A minibinder for a Lachnospiraceae flagellar brake protein

A phenylalanine projects from a helix near the C-terminus of the target, a flagellar brake protein from a Lachnospiraceae bacterium. Arginines lie to one side of its ring, an isoleucine, a histidine and a glutamate to the other, and a loop runs nearby. The design set against this site was a helical minibinder of 79 residues. All structures and outcomes here were computed, and none was checked by experiment.

Target sequence: MDERIQVGDKLELKKIEKRLYADAEDKIYVSQVLDESDRGNLLVSMPIQGGHVIPLGMDQEFVATFYTKAGLLSCKVIVTGRYKKGSLFLLEIRLKGALEKIQRREFYRLDCRMEMQYRLVDDEEQKYIEDGQAYNPDELEIEWKKGIMLDLSGGGIRFVSPSKEEKGALMEIRFDMELDGVSEVVYALARVLLSVQNANNNQIYEQRVQFYRMDQALQERIIHYIFQTQRRNRMKELGLE

Starting binder: QESIEEAAVRYEDIIFDVVRRAIRSRSRKSRRELEEEAEEEVRERFPGDADQLVAEVVEDILDDVLDLFGARAFADAFQ

This is the structural model for those sequences.
């Protein structure tokens, strides 16, 4: 067994549909590494979905994605056995090749706690933006709402605020960013993907927003900031700075 | 006796710039080609550093930088 996989690691199994058609959506089954067999295969839990055991078939092939301390590792696998031990249903799988490191997300997210502000962009202004025109209404009153950014990536942010914002709403956000000793105020358009009420405080909403029409140079500066912050955080954890 | 983290401070901007240039030029370089380019530039800047230290630090930081830019940015590099 590859040393990067350990008992207790979770895995996902995605069924391989042979080249019969383009498949936009495949079912993903969740399992957990339980043991290694004497044959060098992995023993994993039989997937459970909706409270029901999902019996996978002998000789079925999947792409397995293992959640390990070394990151996400992927490999094709084949079902070589099915067993029951007490009340536990087990699946034996054989790896068909080397484990390859993969990436799930489009962008890495930096955990943070940064003050930010945002304003809603109304339908009229949105039309000007989408048409590539300048918008400057004489009587526009700008209300900047306050929030706390909880993560940042090159593709968007997650933040909390006392207001619920509608899915699909457009906003302009601003926050301070220091890169290489140079401070700037970042202004970025973003669209609400998800807004959920906090389970422990019903006066707080968590918003996940995706940057909209993001300038590539600004996106690169944000990614550079994330990289430098990660490096500084690692140095602090190790006591080197 | 220098730690990987101490060397990383010296190398990190070089490695980041290798990836950034590849993205800006829409390069079809593989991960291995990016790694070799980064190692070459680090060795030019720090010729006294041990080859194994350079290789280990470049490999580690390159993974971090590629993660930040996301897999879709490099889909062509792994064809």
């Amino acid at each position: 067994m590859d040393e990067r996989i350990q008992v207790g690691d979770k895995l996902e199994l995605k069924k391989i549909e042979k080249r019969l058609y383009a498949d936009a959506e495949d079912k993903i089954y969740v399992s957990q590494v339980l043991d290694e067999s004497d044959r060098g295969n992995l023993l994993v839990s039989m997937p459970i979905q909706g409270g029901h055991v999902i019996p996978l078939g002998m000789d079925q092939e999947f792409v397995a994605t293992f959640y390990t301390k070394a990151g996400l590792l992927s490999c094709k696998v084949i079902v070589t056995g099915r067993y029951k031990k007490g009340s536990l249903f087990l699946l034996e799988i054989r790896l068909k090749g080397a484990l390859e490191k993969i990436q799930r997300r489009e962008f890495y997210r930096l955990d943070c706690r940064m003050e930010m502000q945002y304003r809603l962009v109304d339908d009229e202004e949105q039309k000007y933006i989408e048409d590539g025109q300048a918008y400057n209404p004489d009587e526009l009153e700008i209300e900047w709402k306050k929030g706390i950014m909880l993560d940042l990536s090159g593709g968007g942010i997650r933040f909390v605020s006392p207001s619920k914002e509608e899915k699909g709403a457009l906003m302009e956000i601003r926050f301070d960013m220091e890169l290489d000793g140079v401070s700037e105020v970042v202004y970025a358009l973003a669209r609400v993907l998800l807004s959920v009420q906090n389970a422990n405080n019903n006066q707080i909403y968590e918003q996940r927003v995706q940057f909209y029409r993001m300038d590539q140079a600004l996106q690169e500066r944000i990614i550079h900031y994330i990289f430098q912050t990660q490096r500084r955080n690692r140095m602090k954890e190790l006591g080197l700075e | 006796q220098e730690s990987i983290e101490e060397a990383a401070v010296r190398y990190e901007d070089i490695i980041f710039d290798v990836v950034r240039r590849a993205i800006r030029s829409r390069s079809r370089k593989s991960r291995r080609e990016l790694e070799e380019e980064a190692e070459e530039e680090v060795r030019e800047r720090f010729p006294g550093d041990a080859d194994q230290l350079v290789a280990e630090v470049v490999e580690d930081i390159l993974d971090d930088v590629l993660d930040l830019f996301g897999a879709r940015a490099f889909a062509d590099a792994f064809q």

That phenylalanine is Phe227. At the start, the binder surrounded it with Glu12 and Phe16 from helix 1 and Ile61, Val65 and Leu68 from helix 3. Acidic binder residues paired with the target's Arg231 and Arg234, while the binder's Arg20 and Arg24 faced Glu220. Each candidate was built from, and compared with, the best design so far, called the incumbent. Substitutions always refer to the binder.

The first candidate combined I61L and F69W, and was predicted to boost binding. In helix 3, Ile61 had rested on the target's Phe227, whereas leucine lay against Arg231. Phe69 had covered Ile223, and the larger tryptophan reached Glu220 as well. The binder's Ala71 also gained a backbone hydrogen bond with Arg105, and its Phe74 met Gln103. An indole plausibly suits this border between greasy and polar surface, but neither substitution could be credited alone. Both were carried forward.

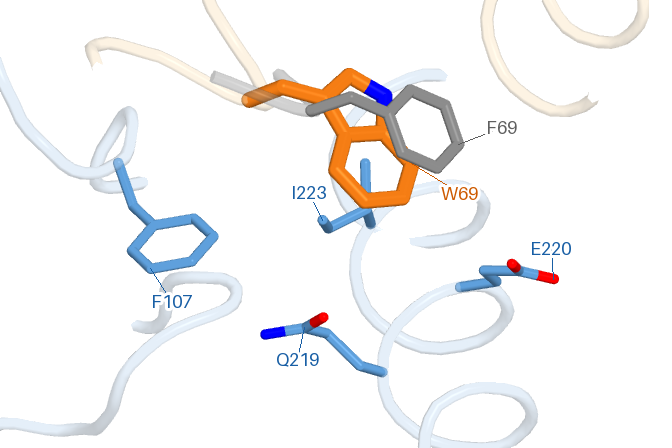
F69W beside the target's Phe107, Gln219, Glu220 and Ile223, with the old side chain gray, the new one orange and target residues blue. These views use one predicted model apiece and draw its polar contacts as dashes; only those that persist from model to model count as bonds in the text.

Pairing E5I with G70A was predicted to diminish binding sharply, and the incumbent stayed. Glu5, early in helix 1, had formed salt bridges with the target's Arg231 and Arg234 and touched Leu240. Gly70, just after helix 3, had only grazed Gln103 and the stretch from Arg105 to Phe107. The candidate could not be placed reliably on the target. Isoleucine removed a charge, and alanine may have strained a turn that needed glycine's flexibility, but the two effects could not be separated.

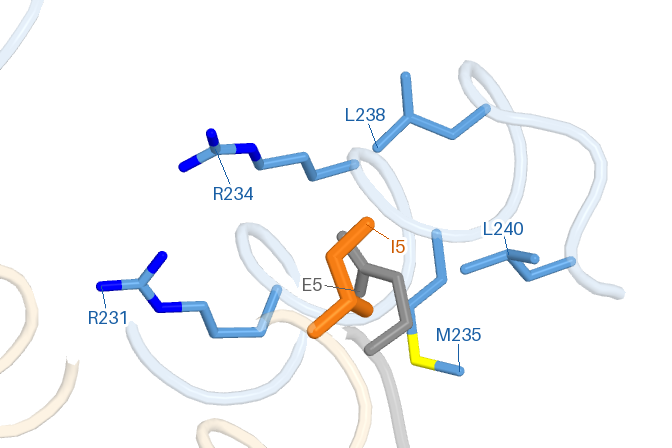
E5I with the target's Arg231, Arg234, Met235, Leu238 and Leu240.

D64Q and L68Q, both in helix 3, together diminished predicted binding and were dropped. Asp64 had been only loosely in touch with the target's Phe227, Arg231 and Arg234. Leu68 had nestled against Tyr108, Ile223 and Phe227, with a backbone hydrogen bond to Tyr108. No dependable bound arrangement emerged for the glutamines. Removing an acid near arginines could have been costly, as could putting a polar amide into a hydrophobic patch.

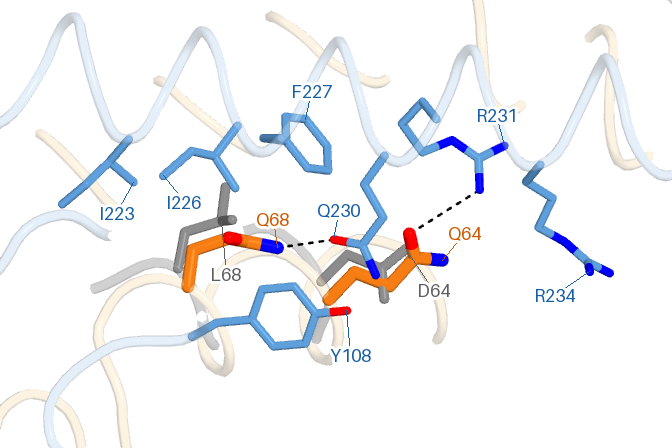
L68Q and D64Q among target residues including Tyr108, Ile223, Phe227, Arg231 and Arg234.

With E5Q, predicted binding was essentially unchanged, so the incumbent held. Glutamine gave up the salt bridges to the target's Arg231 and Arg234 and lay against Leu238 and Leu240. Elsewhere, the binder's Asp67 gained a backbone hydrogen bond with Tyr108, and its Phe74 left Gln103. The charge at position 5 therefore seemed dispensable, which pointed to isoleucine's shape or greasiness, or to G70A, as the likelier cause of the earlier loss.

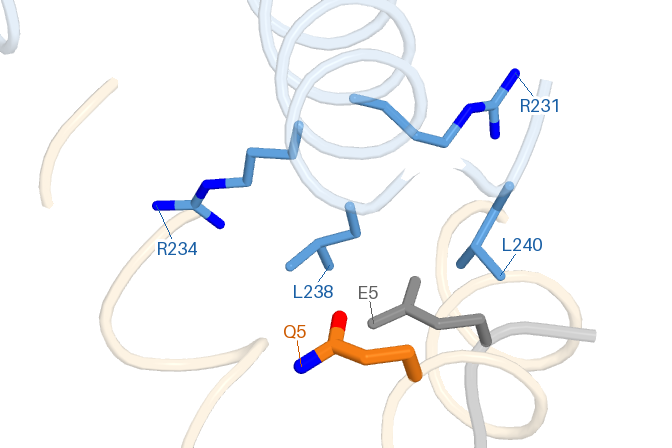
E5Q near the target's Arg231, Arg234, Leu238 and Leu240.

R24A was predicted neither to boost nor to diminish binding appreciably, and it was not kept. Arg24 in helix 1 had leaned on the target's Glu220 and formed a salt bridge with it, while alanine only brushed Gln216 and Glu220. The binder's Phe74 again lost Gln103. An ion pair at the rim of an interface competes with water, which may explain why this one was worth so little.

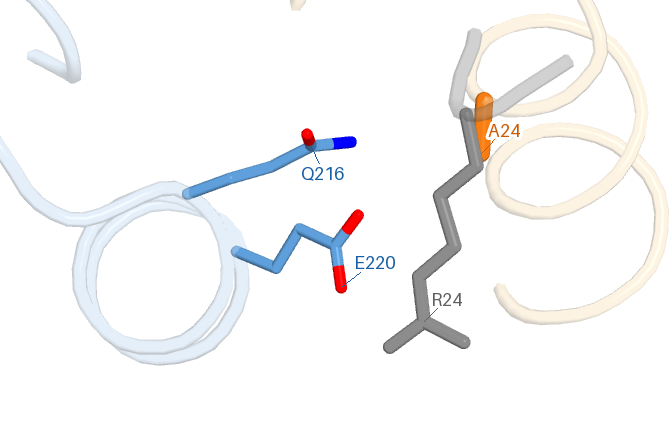
R24A opposite the target's Gln216 and Glu220.

The next candidate, L68A, was predicted to boost binding and became the incumbent. Alanine kept contact with the target's Phe227 but surrendered leucine's contacts with Tyr108 and Ile223, along with the backbone hydrogen bond. In exchange, the binder's Asp13 hydrogen-bonded to Gln228, its Asp60 paired with Arg231, and its Asp64 settled against Phe227. A smaller side chain may have let helix 3 sit more snugly on the target helix. That reading also fitted the earlier glutamine, which was both bulky and polar, though it had not been tried alone.

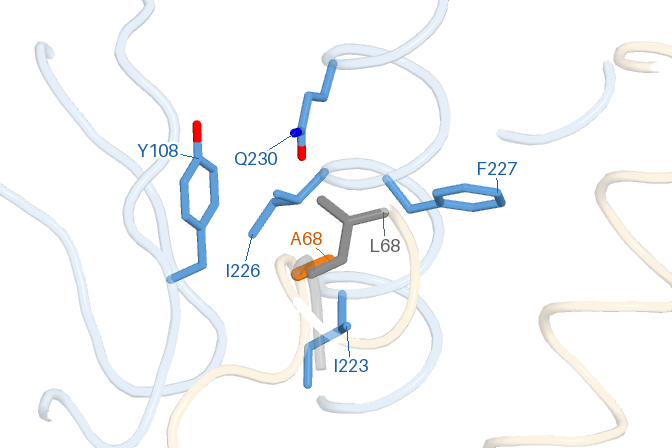
L68A with the target's Tyr108, Ile223, Ile226, Phe227 and Gln230.

A steep fall in predicted binding followed R20H, which was discarded. Arg20 in helix 1 had lain against the target's Glu220, and with histidine the complex had no trustworthy arrangement. Histidine is shorter, stiffer and mostly neutral, so it probably supplied neither the reach nor the charge that suited this acidic spot. The single lost contact hardly explained so large an effect, but the two arginines facing Glu220 were evidently not equivalent.

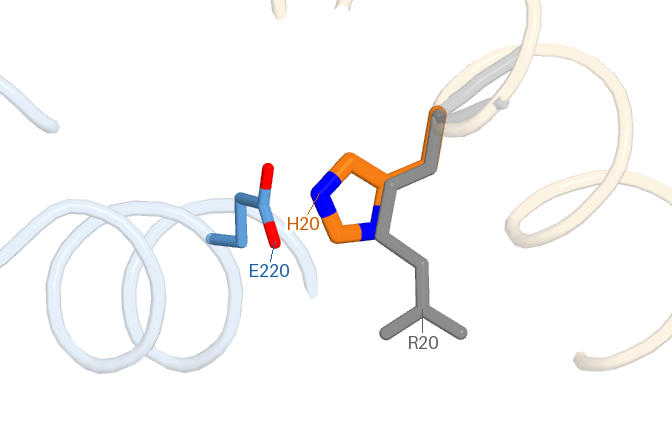
R20H beside the target's Glu220, with the variant laid onto the earlier design's pose.

F16L was predicted to diminish binding severely, leaving the incumbent in place. From the middle of helix 1, Phe16 had spanned the target's Ile223, His224 and Phe227. The leucine candidate found no convincing position on the target. Since leucine is also hydrophobic, greasiness alone was apparently insufficient, and the broad, flat ring was probably needed to fill the space between these residues.

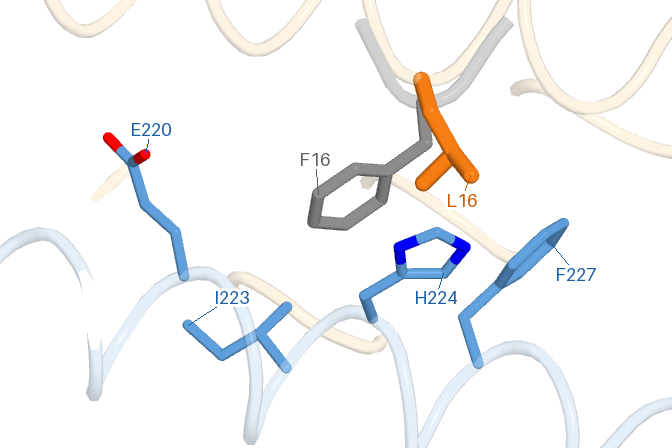
F16L against the target's Glu220, Ile223, His224 and Phe227.

In the loop after helix 3, A71V boosted predicted binding and was adopted. Ala71 had touched the target's Glu106 and made backbone hydrogen bonds with Arg105 and Glu106, whereas valine merely skimmed Arg105. The binder shifted on the target, and its Asp60 gained a salt bridge with Arg234. The local contacts did not explain the gain. The branched side chain may have favored a placement that served helix 3 better.

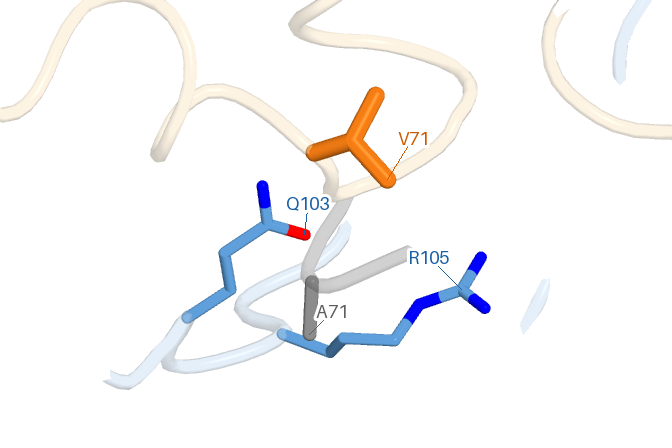
A71V near the target's Gln103 and Arg105, with the old binder laid onto the new pose.

L61V and F74L came as a pair, were predicted to boost binding, and both entered the incumbent. Leu61 had touched the target's Phe227 and Arg231, while valine touched only Phe227. Position 74, in helix 4, had no consistent target contact before or after. The binder's Glu12 gained a salt bridge with Arg231, its Arg24 closed on Glu220 and its Val71 on Arg105, while its Asp13 lost a hydrogen bond to His224. Valine may have left Arg231 more room to meet the acids, although a contribution from F74L could not be excluded.

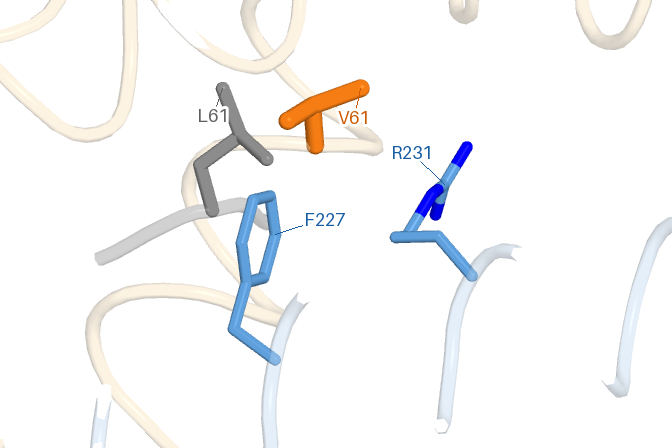
L61V next to the target's Phe227 and Arg231.

For R72G, the prediction was greatly diminished binding, and the incumbent was retained. Arg72, in the binder's loop, had made no lasting contact with the target, and glycine only grazed Arg105. Yet the binder moved. Its Trp69 and Val71 lost their hold on Arg105, and its Glu12 lost a salt bridge with Arg232, while its Asp13 regained His224. Glycine may have loosened a loop that positioned the neighboring residues.

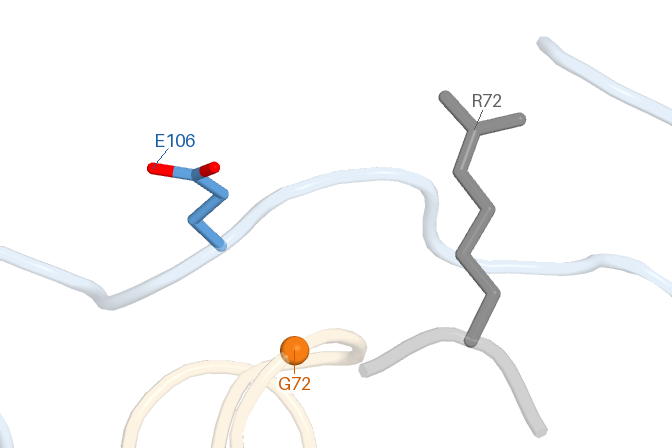
R72G near the target's Glu106, with the old binder laid onto the new pose.

Together, E12H and F16H were predicted to diminish binding heavily, and neither was kept. Glu12 had lain against the target's Phe227 and Arg231 and paired with Arg231 and Arg232, while Phe16 had covered Ile223, His224 and Phe227. The double histidine candidate yielded no reliable complex. It lost an acid beside arginines and put a smaller, more polar ring where leucine had already fared poorly. Either change might have been enough.

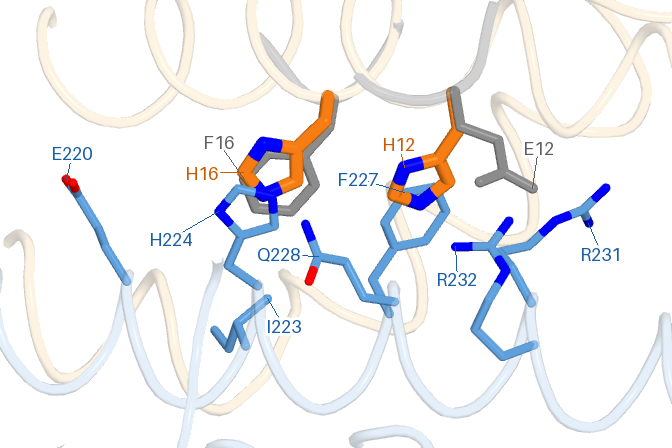
E12H and F16H with target residues including Ile223, His224, Phe227, Arg231 and Arg232, the variant laid onto the earlier design's pose.

The combination of E12D and D67Q diminished predicted binding by a wide margin and was set aside. Aspartate at position 12 still met the target's Phe227 and paired with Arg231, but it no longer lay along Arg231 or reached Arg232. In helix 3, Gln67 exchanged Asp67's backbone hydrogen bond to Tyr108 for contact with that residue and a hydrogen bond to Gln230. The binder's Asp13 again found His224. Glutamate's extra length may have mattered, though D67Q could have shared the responsibility.

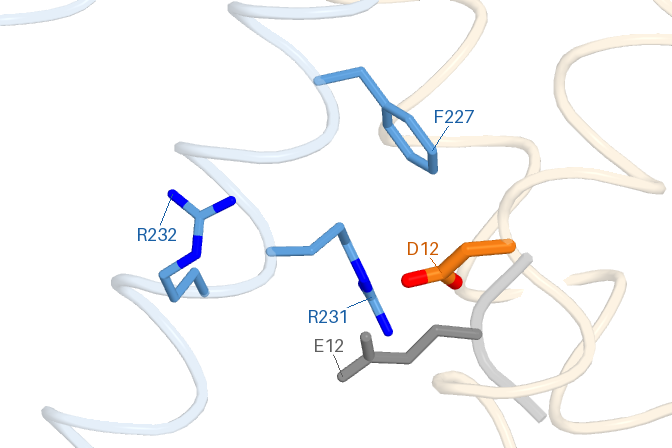
E12D facing the target's Phe227, Arg231 and Arg232.

On its own, D64L was predicted to diminish binding markedly, so Asp64 stayed. In this incumbent, the aspartate touched the target's Phe227, Gln230 and Arg231, hydrogen-bonded to Gln230, and formed salt bridges with Arg231 and Arg234. Leucine kept only nonpolar contact with Phe227 and Arg231. Helix 1 suffered too, as Glu5 left Leu238, and Glu12 lost its snug fit against Arg231 and its bridge to Arg232. Taken with the earlier candidate containing D64Q, this suggested that the position needed a negative charge.

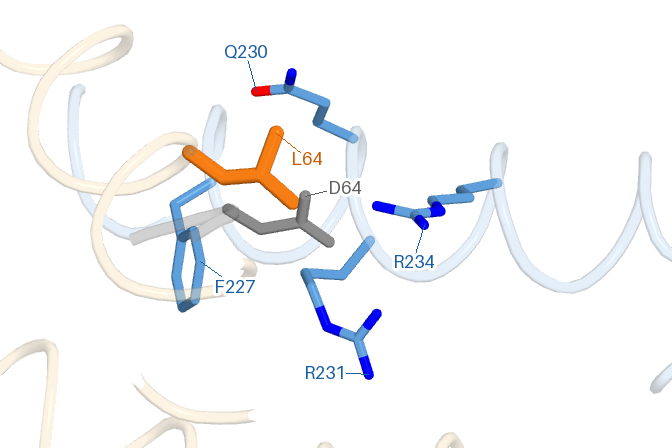
D64L among the target's Phe227, Gln230, Arg231 and Arg234.

F78R, in helix 4, brought a large drop in predicted binding and did not displace the incumbent. Neither side chain held a steady contact with the target. Even so, the binder shifted, its Glu12 lost Arg232, and its Asp13 regained His224. Direct contacts offered no explanation, but a charge in place of an aromatic ring may have disturbed the binder's own packing.

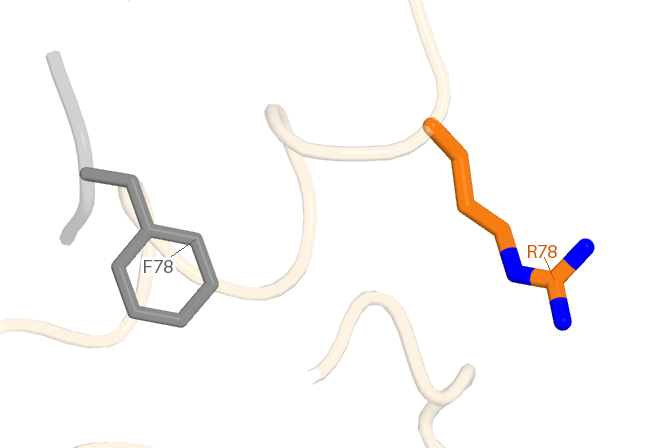
F78R with no target residue close enough to draw, the old binder laid onto the new pose.

The best design overall was thus the incumbent established by L61V and F74L. It differed from the start by I61V, L68A, F69W, A71V and F74L, had a confidently modelled interface, and was predicted to bind far better than the starting binder.

Final binder: QESIEEAAVRYEDIIFDVVRRAIRSRSRKSRRELEEEAEEEVRERFPGDADQLVAEVVEDVLDDVLDAWGVRALADAFQ

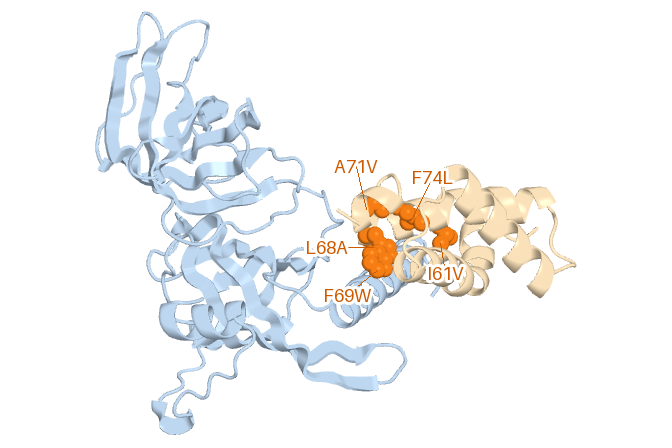
The final complex, with the target pale blue, the binder pale orange and side chains that differ from the start shown as orange spheres.

For this target, the predictions favor a hydrophobic center around Phe227, with the binder's Phe16 spanning Ile223, His224 and Phe227. Helix 3 did best with small nonpolar residues nearby, namely alanine at 68, the untested Val65 and valine at 61. Tryptophan at 69 covered Ile223 and Glu220, although it and Val61 were only assessed alongside other substitutions. Beside this center, the target's arginines call for acids on the binder: Asp64 and Asp60 toward Arg231 and Arg234, and probably a full-length glutamate at 12. Its bridge to Arg232 disappeared in several much poorer candidates, and gaining the Asp13 bond to His224 did not compensate. On the Glu220 side, arginine is favored at 20, whereas positions 5 and 24 tolerated losing their charge.

The predictions also favor valine at 71, and argue against leucine at 16 or 64, histidine at 20, glycine at 72 and arginine at 78. Gly70 is best left alone until tested separately. Even binder residues with no steady target contact need care, since they may hold the rest of the interface in position.